Minibinder variants against low specificity phosphatase

A surface that mixes charged side chains, exposed backbone and small hydrophobic patches poses an awkward chemical problem: a binder must cover the greasy parts while replacing the hydrogen bonds that each buried polar group would otherwise make with water. The surface here belongs to low specificity phosphatase, and the binder is a helical miniprotein of 69 residues. Every gain, loss and tie below is a computational estimate, and the structures too are computed rather than measured.

Target sequence: MIVVNANEIKKPKVFIMDVDGILTDGSFYYTIEGKVMKKFGADDNDALSLLKPYINIIFVTGDKKGFPISKKRIVDDMHMKLELVSTIKRIDWIKQYYDPEEVIYMGDGIFDHYVMREVGYSISVSNGDNNAKMYADYVTQRNGGSRAVAEACMHILEKFFEKFDPEKLPTEKINVRRDWTV

Starting binder sequence: GYTADQVEDMREETSRLGKALRRALEKSTDGGERRDLKAQIEALEPIEMRIHQLAEEVWAANAARAARQ

Here is the predicted structure of the unmutated complex.
Amino acid sequence: MIVVNANEIKKPKVFIMDVDGILTDGSFYYTIEGKVMKKFGADDNDALSLLKPYINIIFVTGDKKGFPISKKRIVDDMHMKLELVSTIKRIDWIKQYYDPEEVIYMGDGIFDHYVMREVGYSISVSNGDNNAKMYADYVTQRNGGSRAVAEACMHILEKFFEKFDPEKLPTEKINVRRDWTV
Amino acid sequence: GYTADQVEDMREETSRLGKALRRALEKSTDGGERRDLKAQIEALEPIEMRIHQLAEEVWAANAARAARQ
């Protein structure tokens, strides 16, 4: 019998997450002209800003038609990185740039378990697909679109970095006001 | 019975073991070693399923509480 060291956890260097179903609830508003709106919550960006000094944060999406909507929120307003990468190709894309053992991945869809099984740490959401949740290391109590990302950020800080202390202003590690300009 | 924290610890520990086994299999070139690793992965799968079922009960209870306030 071969013994493996399951207790060896590498410190993560990048947090990669899907957009639809993670930062949103996965819903789209459609007209005859296509996807016209997505709904985003405010608290997720606050929590991401607290995490940002510790780890590189990248959003990935396979939604080509909705990409301009997501870009406006994530890139233009939140000042974070967004890449167009289909879920099926996502693990190969990750391997081009990162050691999977140093990746935290957050996903919710029927194909996300292909990524989750290979990355060092994986997170899914309460309203996610059962396979995504089965293969996730952690499943948020909050739904995607309803603070699941904020919960994940707090979890990551506590597990891998420095637990958030609500009694202390985070002024030494981030420029909270400049990062949160609308 | 198990607390929500105990179930979450079991899930994480089991998931880490599964990932470690799969990574070891990916790196292995010895046929005997590969066969042993595959057997361990297959033995772990029903355990992962059982723990997932427990987790589903905890998640449902937490979601119900969150929806109320």

Each mutant is built on the incumbent, the best design so far. Substitutions are always in the binder, and target residues are marked as such.

The first mutant carries S15L, A20F and R23N, all on helix 1. The start has no reliable docked position, so the old residues have no assignable partners. This mutant underperforms in silico. It also fails to settle on the target, leaving no contacts to explain the decline.

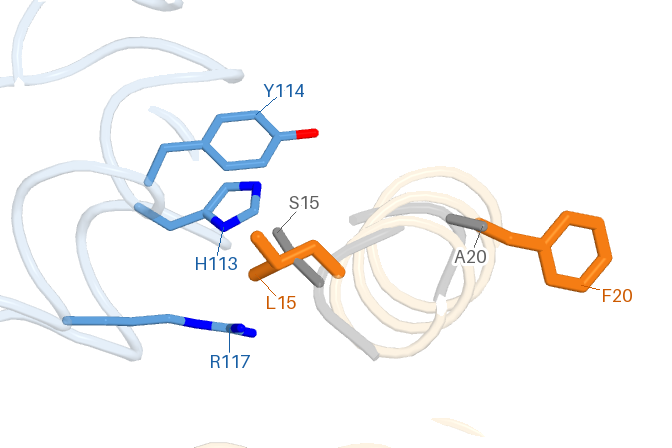
S15L and A20F near target H113, Y114 and R117, with the old binder overlaid on the new pose; close-ups show old side chains in gray, new ones in orange and target residues in blue. Here and below, any dashes link polar atoms that lie close in one sampled model; a bond that most other predictions lack is treated as absent in the text.

R11Y and L21Y put tyrosines at two helix 1 positions whose partners are likewise undefined. The pair underperforms the start in silico. Placement stays uncertain, and neither ring can be singled out as the cause.

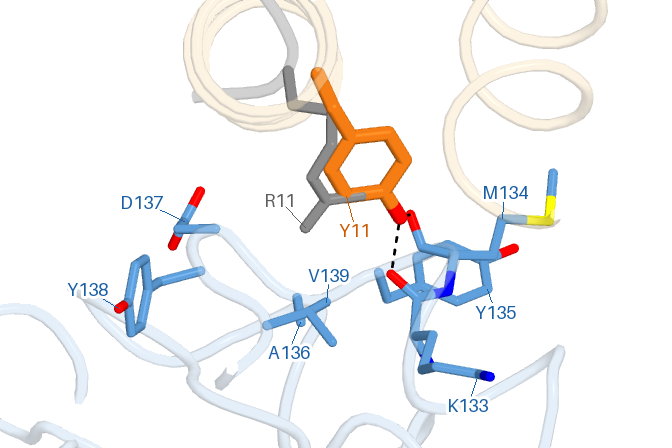
R11Y beside the target stretch from K133 to V139.

R16Y and R23E replace two helix 1 arginines, again without known contacts, with an aromatic and an acid. In silico, the result underperforms. No dependable binding geometry emerges to show why.

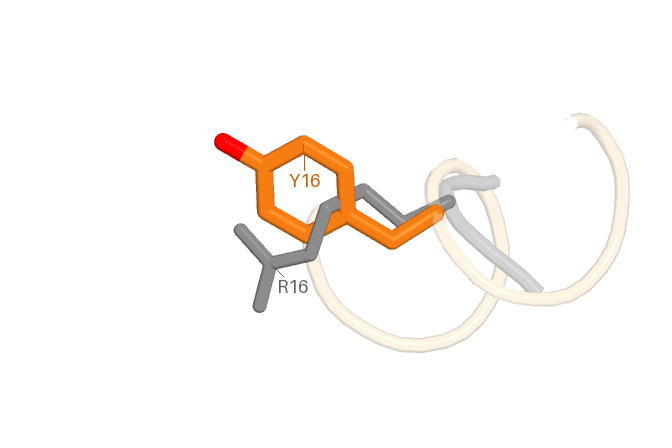
R16Y, with the old binder overlaid on the new pose and no target residue near enough to draw.

R16E and E26L on helix 1 join A63L on helix 2, still in the undocked starting design. This combination also underperforms in silico, with no trustworthy interface to interpret. The start remains the incumbent.

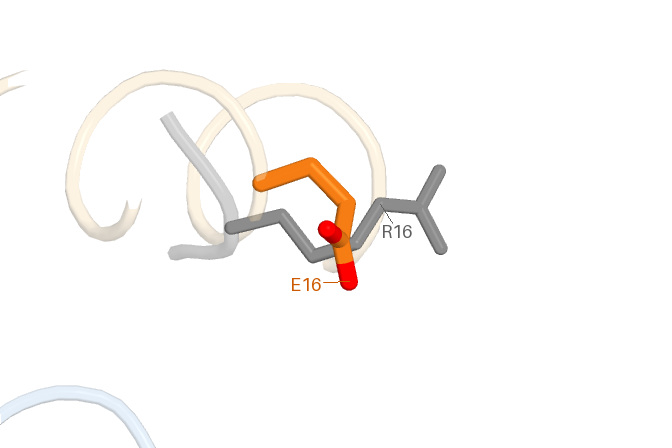
R16E, with the old binder superimposed on the new pose and no target residue within drawing range.

E8Q changes a helix 1 glutamate with no defined partner into its amide. The mutant outperforms the start in silico and becomes the incumbent. The binder now has a credible pose, in which Q8 hydrogen bonds to the backbone of target loop residue D137. An amide can donate a hydrogen bond where a carboxylate cannot, and removing a negative charge near an aspartate probably helps too.

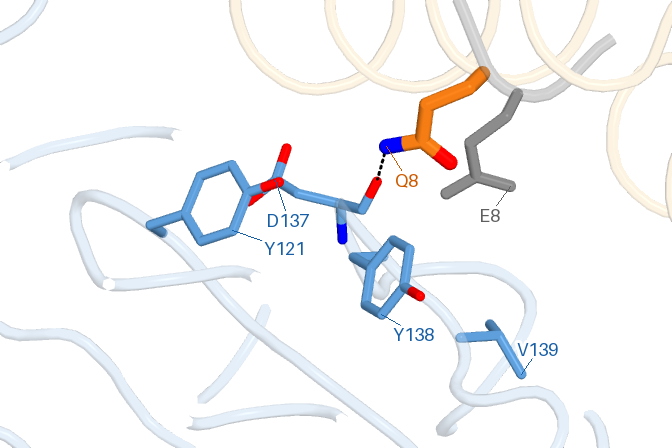
E8Q with target Y121, D137, Y138 and V139.

R22E, R23K and E33I come together. On helix 1, R22 lies against target R117 despite their like charges, and R23 forms a salt bridge with target E101; on helix 2, E33 rests on target I2. The mutant underperforms by a wide margin in silico, and the pose becomes unreliable. An acid facing target R117 looks attractive on paper, but its effect cannot be separated from the other two changes.

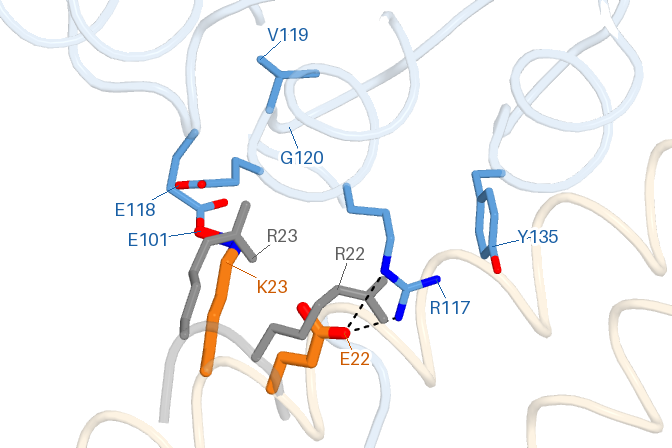
R23K and R22E with target residues including E101, R117 and E118.

E56F removes a helix 2 glutamate that is salt-bridged to target K133. It underperforms in silico. The ring leans on that lysine, and R11 and K19 gain hydrogen bonds to target backbone, but H52 loses its contact with target K133. Nonpolar contact seems a poor exchange for the charge pair.

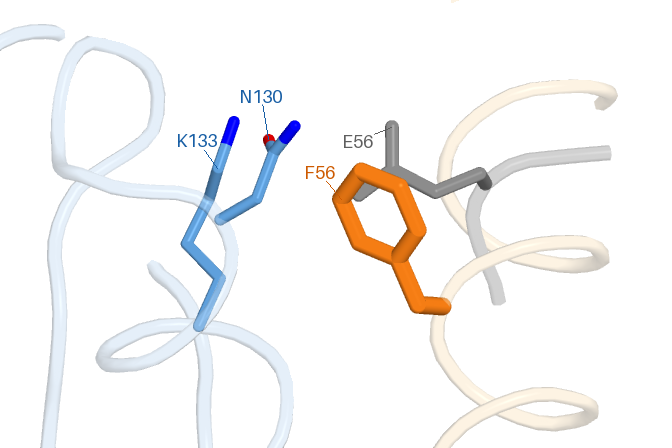
E56F with target N130 and K133.

D36E and A55Q both lie on helix 2. D36 touches target M1 and hydrogen bonds to the backbone of target I2, while A55 has no consistent partner. Together they outperform the incumbent in silico, and both are kept. The longer E36 lies along target M1 and I2, and Q55 remains unengaged. Elsewhere, R11 and K19 bond to the backbone of target K133 and G120 respectively, and W59 meets target V139. A small shift in seating may explain the gain, which belongs to the pair.

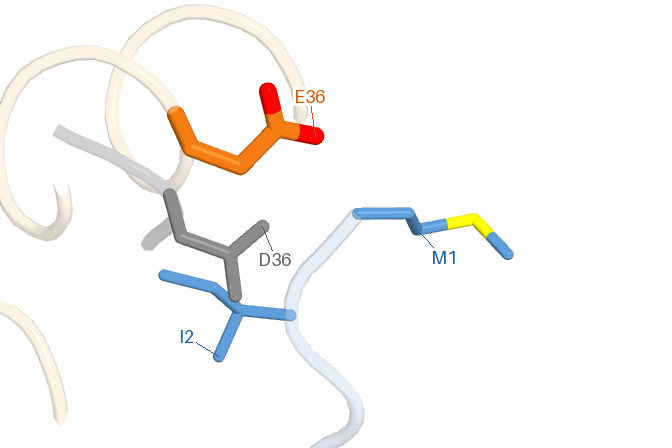
D36E with target M1 and I2.

R16Q shortens a helix 1 residue that contacts target I9 and bonds to the backbone of target N7. In silico it outperforms, and Q16 carries forward. The glutamine fits among target A6, I9 and D137, hydrogen bonding to that aspartate and to the backbone of target G120. Q8 meanwhile moves its backbone bond from target D137 to V139. A compact amide that both donates and accepts hydrogen bonds plausibly suits this meeting of loops better than a long arginine.

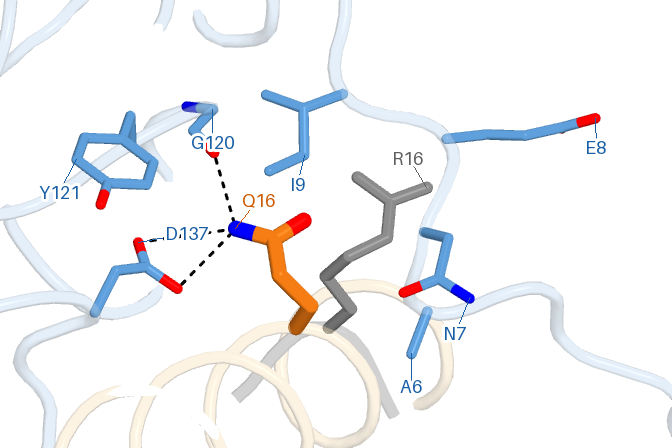
R16Q with target residues including A6, I9, G120 and D137.

E45Q neutralizes a helix 2 residue that only grazes target M134. The mutant ties with the incumbent in silico, so E45 stays. Q45 makes the same marginal contact, suggesting that this charge matters little.

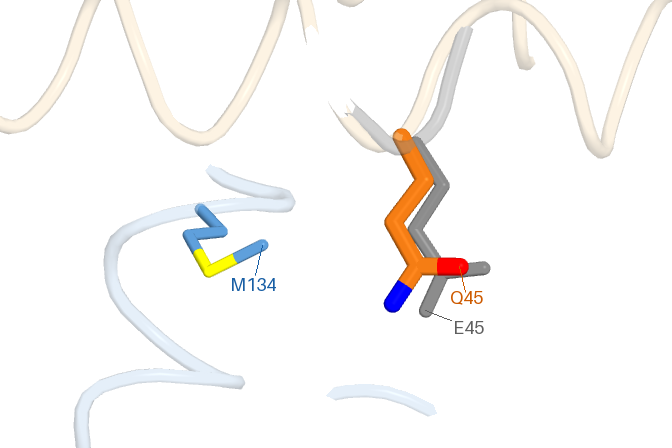
E45Q with target M134.

E12D, E13D and S15L cluster on helix 1. E12 lies against target I9 and Y121, hydrogen bonds to that tyrosine and pairs with target K159. E13 skims target A6, and S15 hydrogen bonds to target D137. The mutant underperforms severely in silico. D12 has only a faint contact with target D137, D13 has no stable partner, and L15 covers target Y135 and D137 without the serine's bond. Shortened reach at position 12 and a hydrocarbon against the aspartate are both plausible costs.

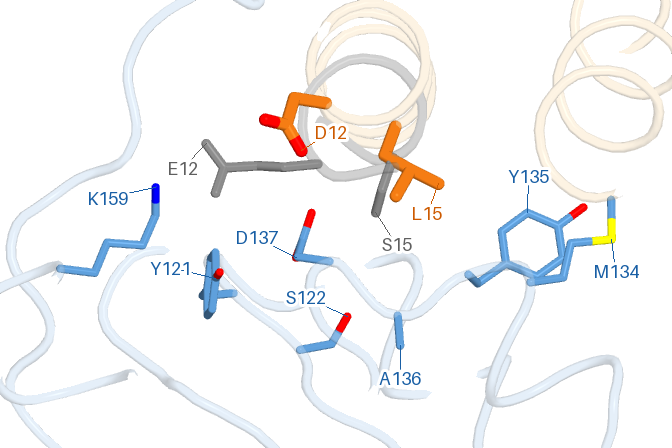
S15L and E12D with target residues including Y121, Y135, D137 and K159.

L17Q, E26K and E48M span both helices. On helix 1, L17 brushes target V4 and A6, and E26 sits near the like-charged target E118; on helix 2, E48 just reaches target M134 and Y135. The trio outperforms in silico and becomes the incumbent. Q17 bonds to the backbone of target V4, K26 forms a salt bridge with target E118 although target K95 is close, and M48 nestles against target M134. Each could contribute, but none is tested alone. The gain comes even though R23 loses its salt bridge to target E101.

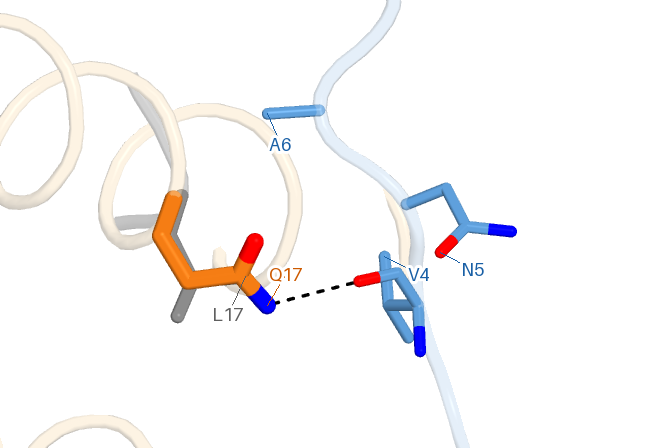
L17Q with target V4, N5 and A6.

R23K, now alone, replaces the helix 1 arginine resting against target E101. Performance in silico is essentially unchanged, and R23 is retained. Lysine restores the salt bridge to no evident benefit, perhaps because water competes for both charges. The earlier steep decline therefore more likely involves R22E or E33I, though the background differs.

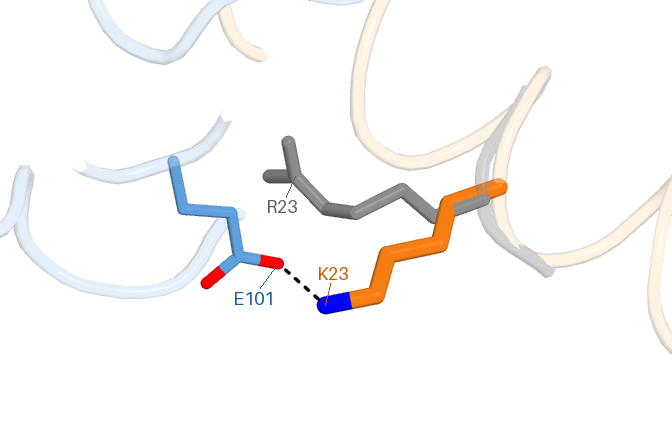
R23K with target E101.

E12W, S15W and W59N alter the E12 links to target Y121 and K159, the S15 bond to target D137, and the helix 2 tryptophan lying across target V139, T140 and Q141. This mutant greatly underperforms in silico and can no longer be placed reliably. Crowding on helix 1 and loss of a broad ring on helix 2 are both possible causes.

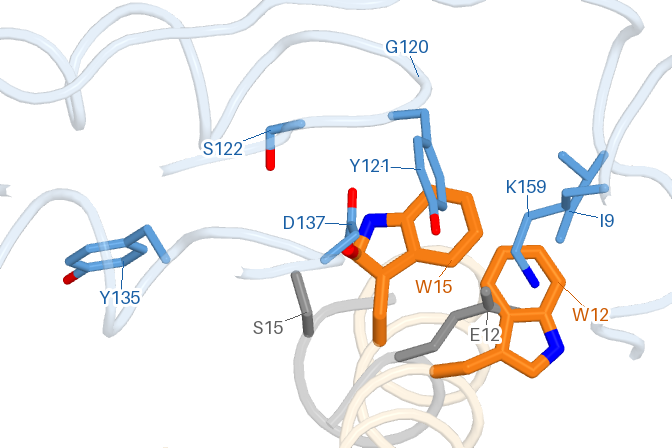
E12W and S15W with target residues including I9, Y121, D137 and K159.

E12W by itself replaces the glutamate that engages target I9, Y121 and K159. It underperforms in silico, though less than the triple mutant does. Tryptophan touches all of these and target D137, but makes neither the hydrogen bond nor the salt bridge. Added surface apparently cannot replace those polar interactions.

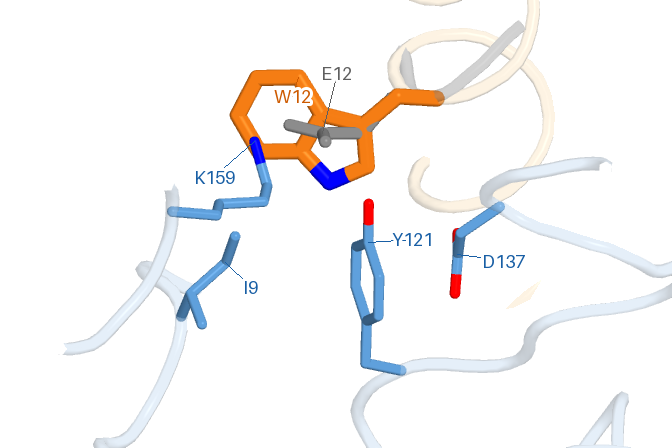
E12W with target I9, Y121, D137 and K159.

L21M and R23H on helix 1 and M48Y on helix 2 change residues that contact target V4, E101 and M134 respectively. In silico, the set underperforms. M21 keeps only a light touch on target V4, H23 scarcely reaches target E118, and Y48 still lies on target M134. Looser packing along helix 1, where K19 also slips off target V119, may be responsible.

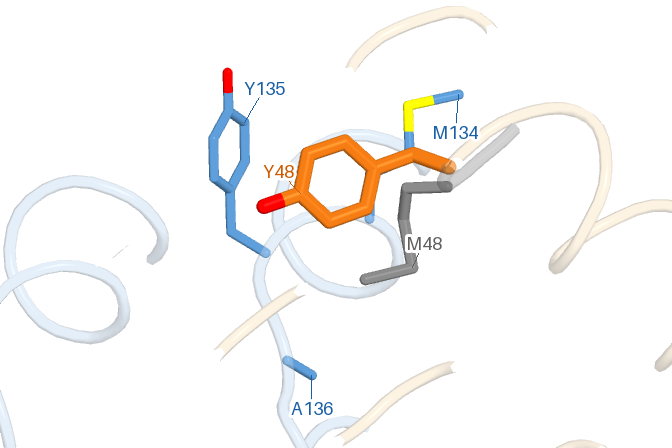
M48Y with target M134, Y135 and A136.

E12V, S15K and E45L replace the helix 1 partners of target Y121, K159 and D137, along with the helix 2 residue at the edge of target M134. The mutant underperforms heavily in silico. V12 touches target I9 and D137 without polar bonds, and L45 stays peripheral. K15 pairs with target D137 and bonds to target S122 and the backbone of target M116 and V119. Those are K19's partners in the incumbent; K19 now pairs with target E101, and Q16 loses its bond to target G120. The new lysine may thus disrupt an existing network, compounding the loss of E12.

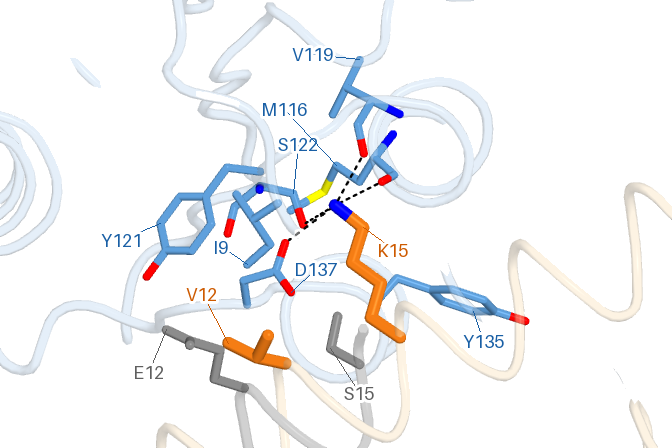
S15K and E12V with target residues including I9, M116, V119, S122 and D137.

R23L puts a hydrocarbon in place of the helix 1 arginine next to target E101. It draws level with the incumbent in silico and is not adopted. Leucine finds no lasting partner and K19 loses some contacts, while R22 is no longer close to the like charge of target R117. These effects may offset one another, or position 23 may simply contribute little.

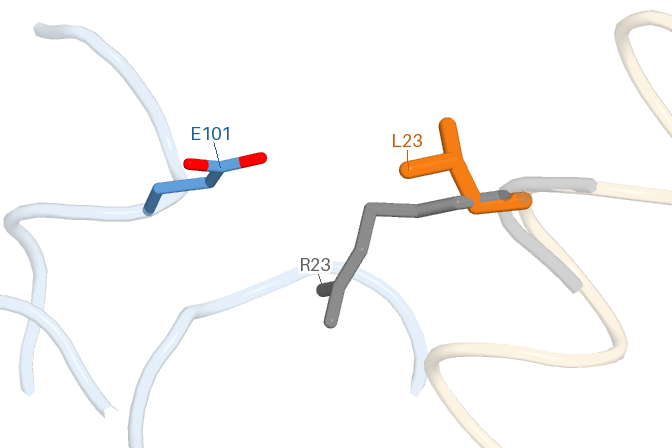
R23L with target E101.

The best design carries E8Q, R16Q, L17Q, E26K, D36E, E48M and A55Q. It far outperforms the start in silico and has a confidently predicted interface.

Final binder sequence: GYTADQVQDMREETSQQGKALRRALKKSTDGGERRELKAQIEALEPIMMRIHQLQEEVWAANAARAARQ

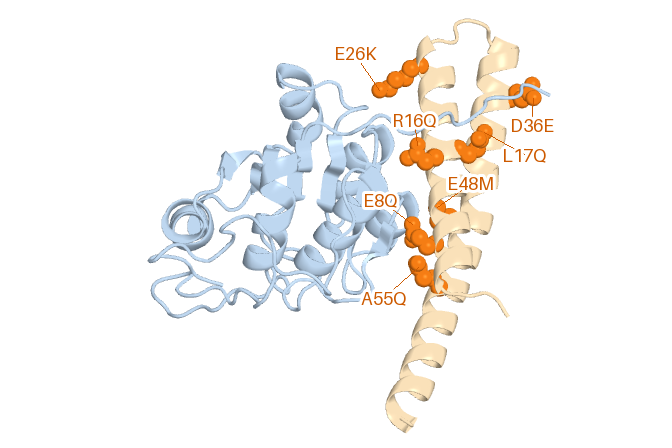
The whole final complex, with the target in pale blue, the binder in pale orange and side chains that differ from the start as orange spheres.

The predictions favor a binder whose first helix surrounds target D137 and the nearby backbone with well-fitted polar groups. Glutamines at positions 8 and 16 have the clearest support, each from a single substitution. S15 and K19 also engage the aspartate, R11 bonds to the backbone of target K133 and A136, and position 12 appears to need glutamate's length and charge to reach target Y121 and K159.

Around this center, the models place L21 on target V4, M48 on target M134, W59 over target V139 to Q141, and E36 at the target's N terminus. Q17 adds a backbone bond and K26 complements target E118, although the evidence for all these positions comes from grouped substitutions. Position 23 tolerates lysine or leucine, and position 45 tolerates glutamine. The predictions disfavor trading the acids at positions 12 and 56 for aromatic rings, and every mutant that enlarges S15 ranks lower, though always with other changes present. For predicted affinity, preserving the polar network appears to matter more than adding bulk.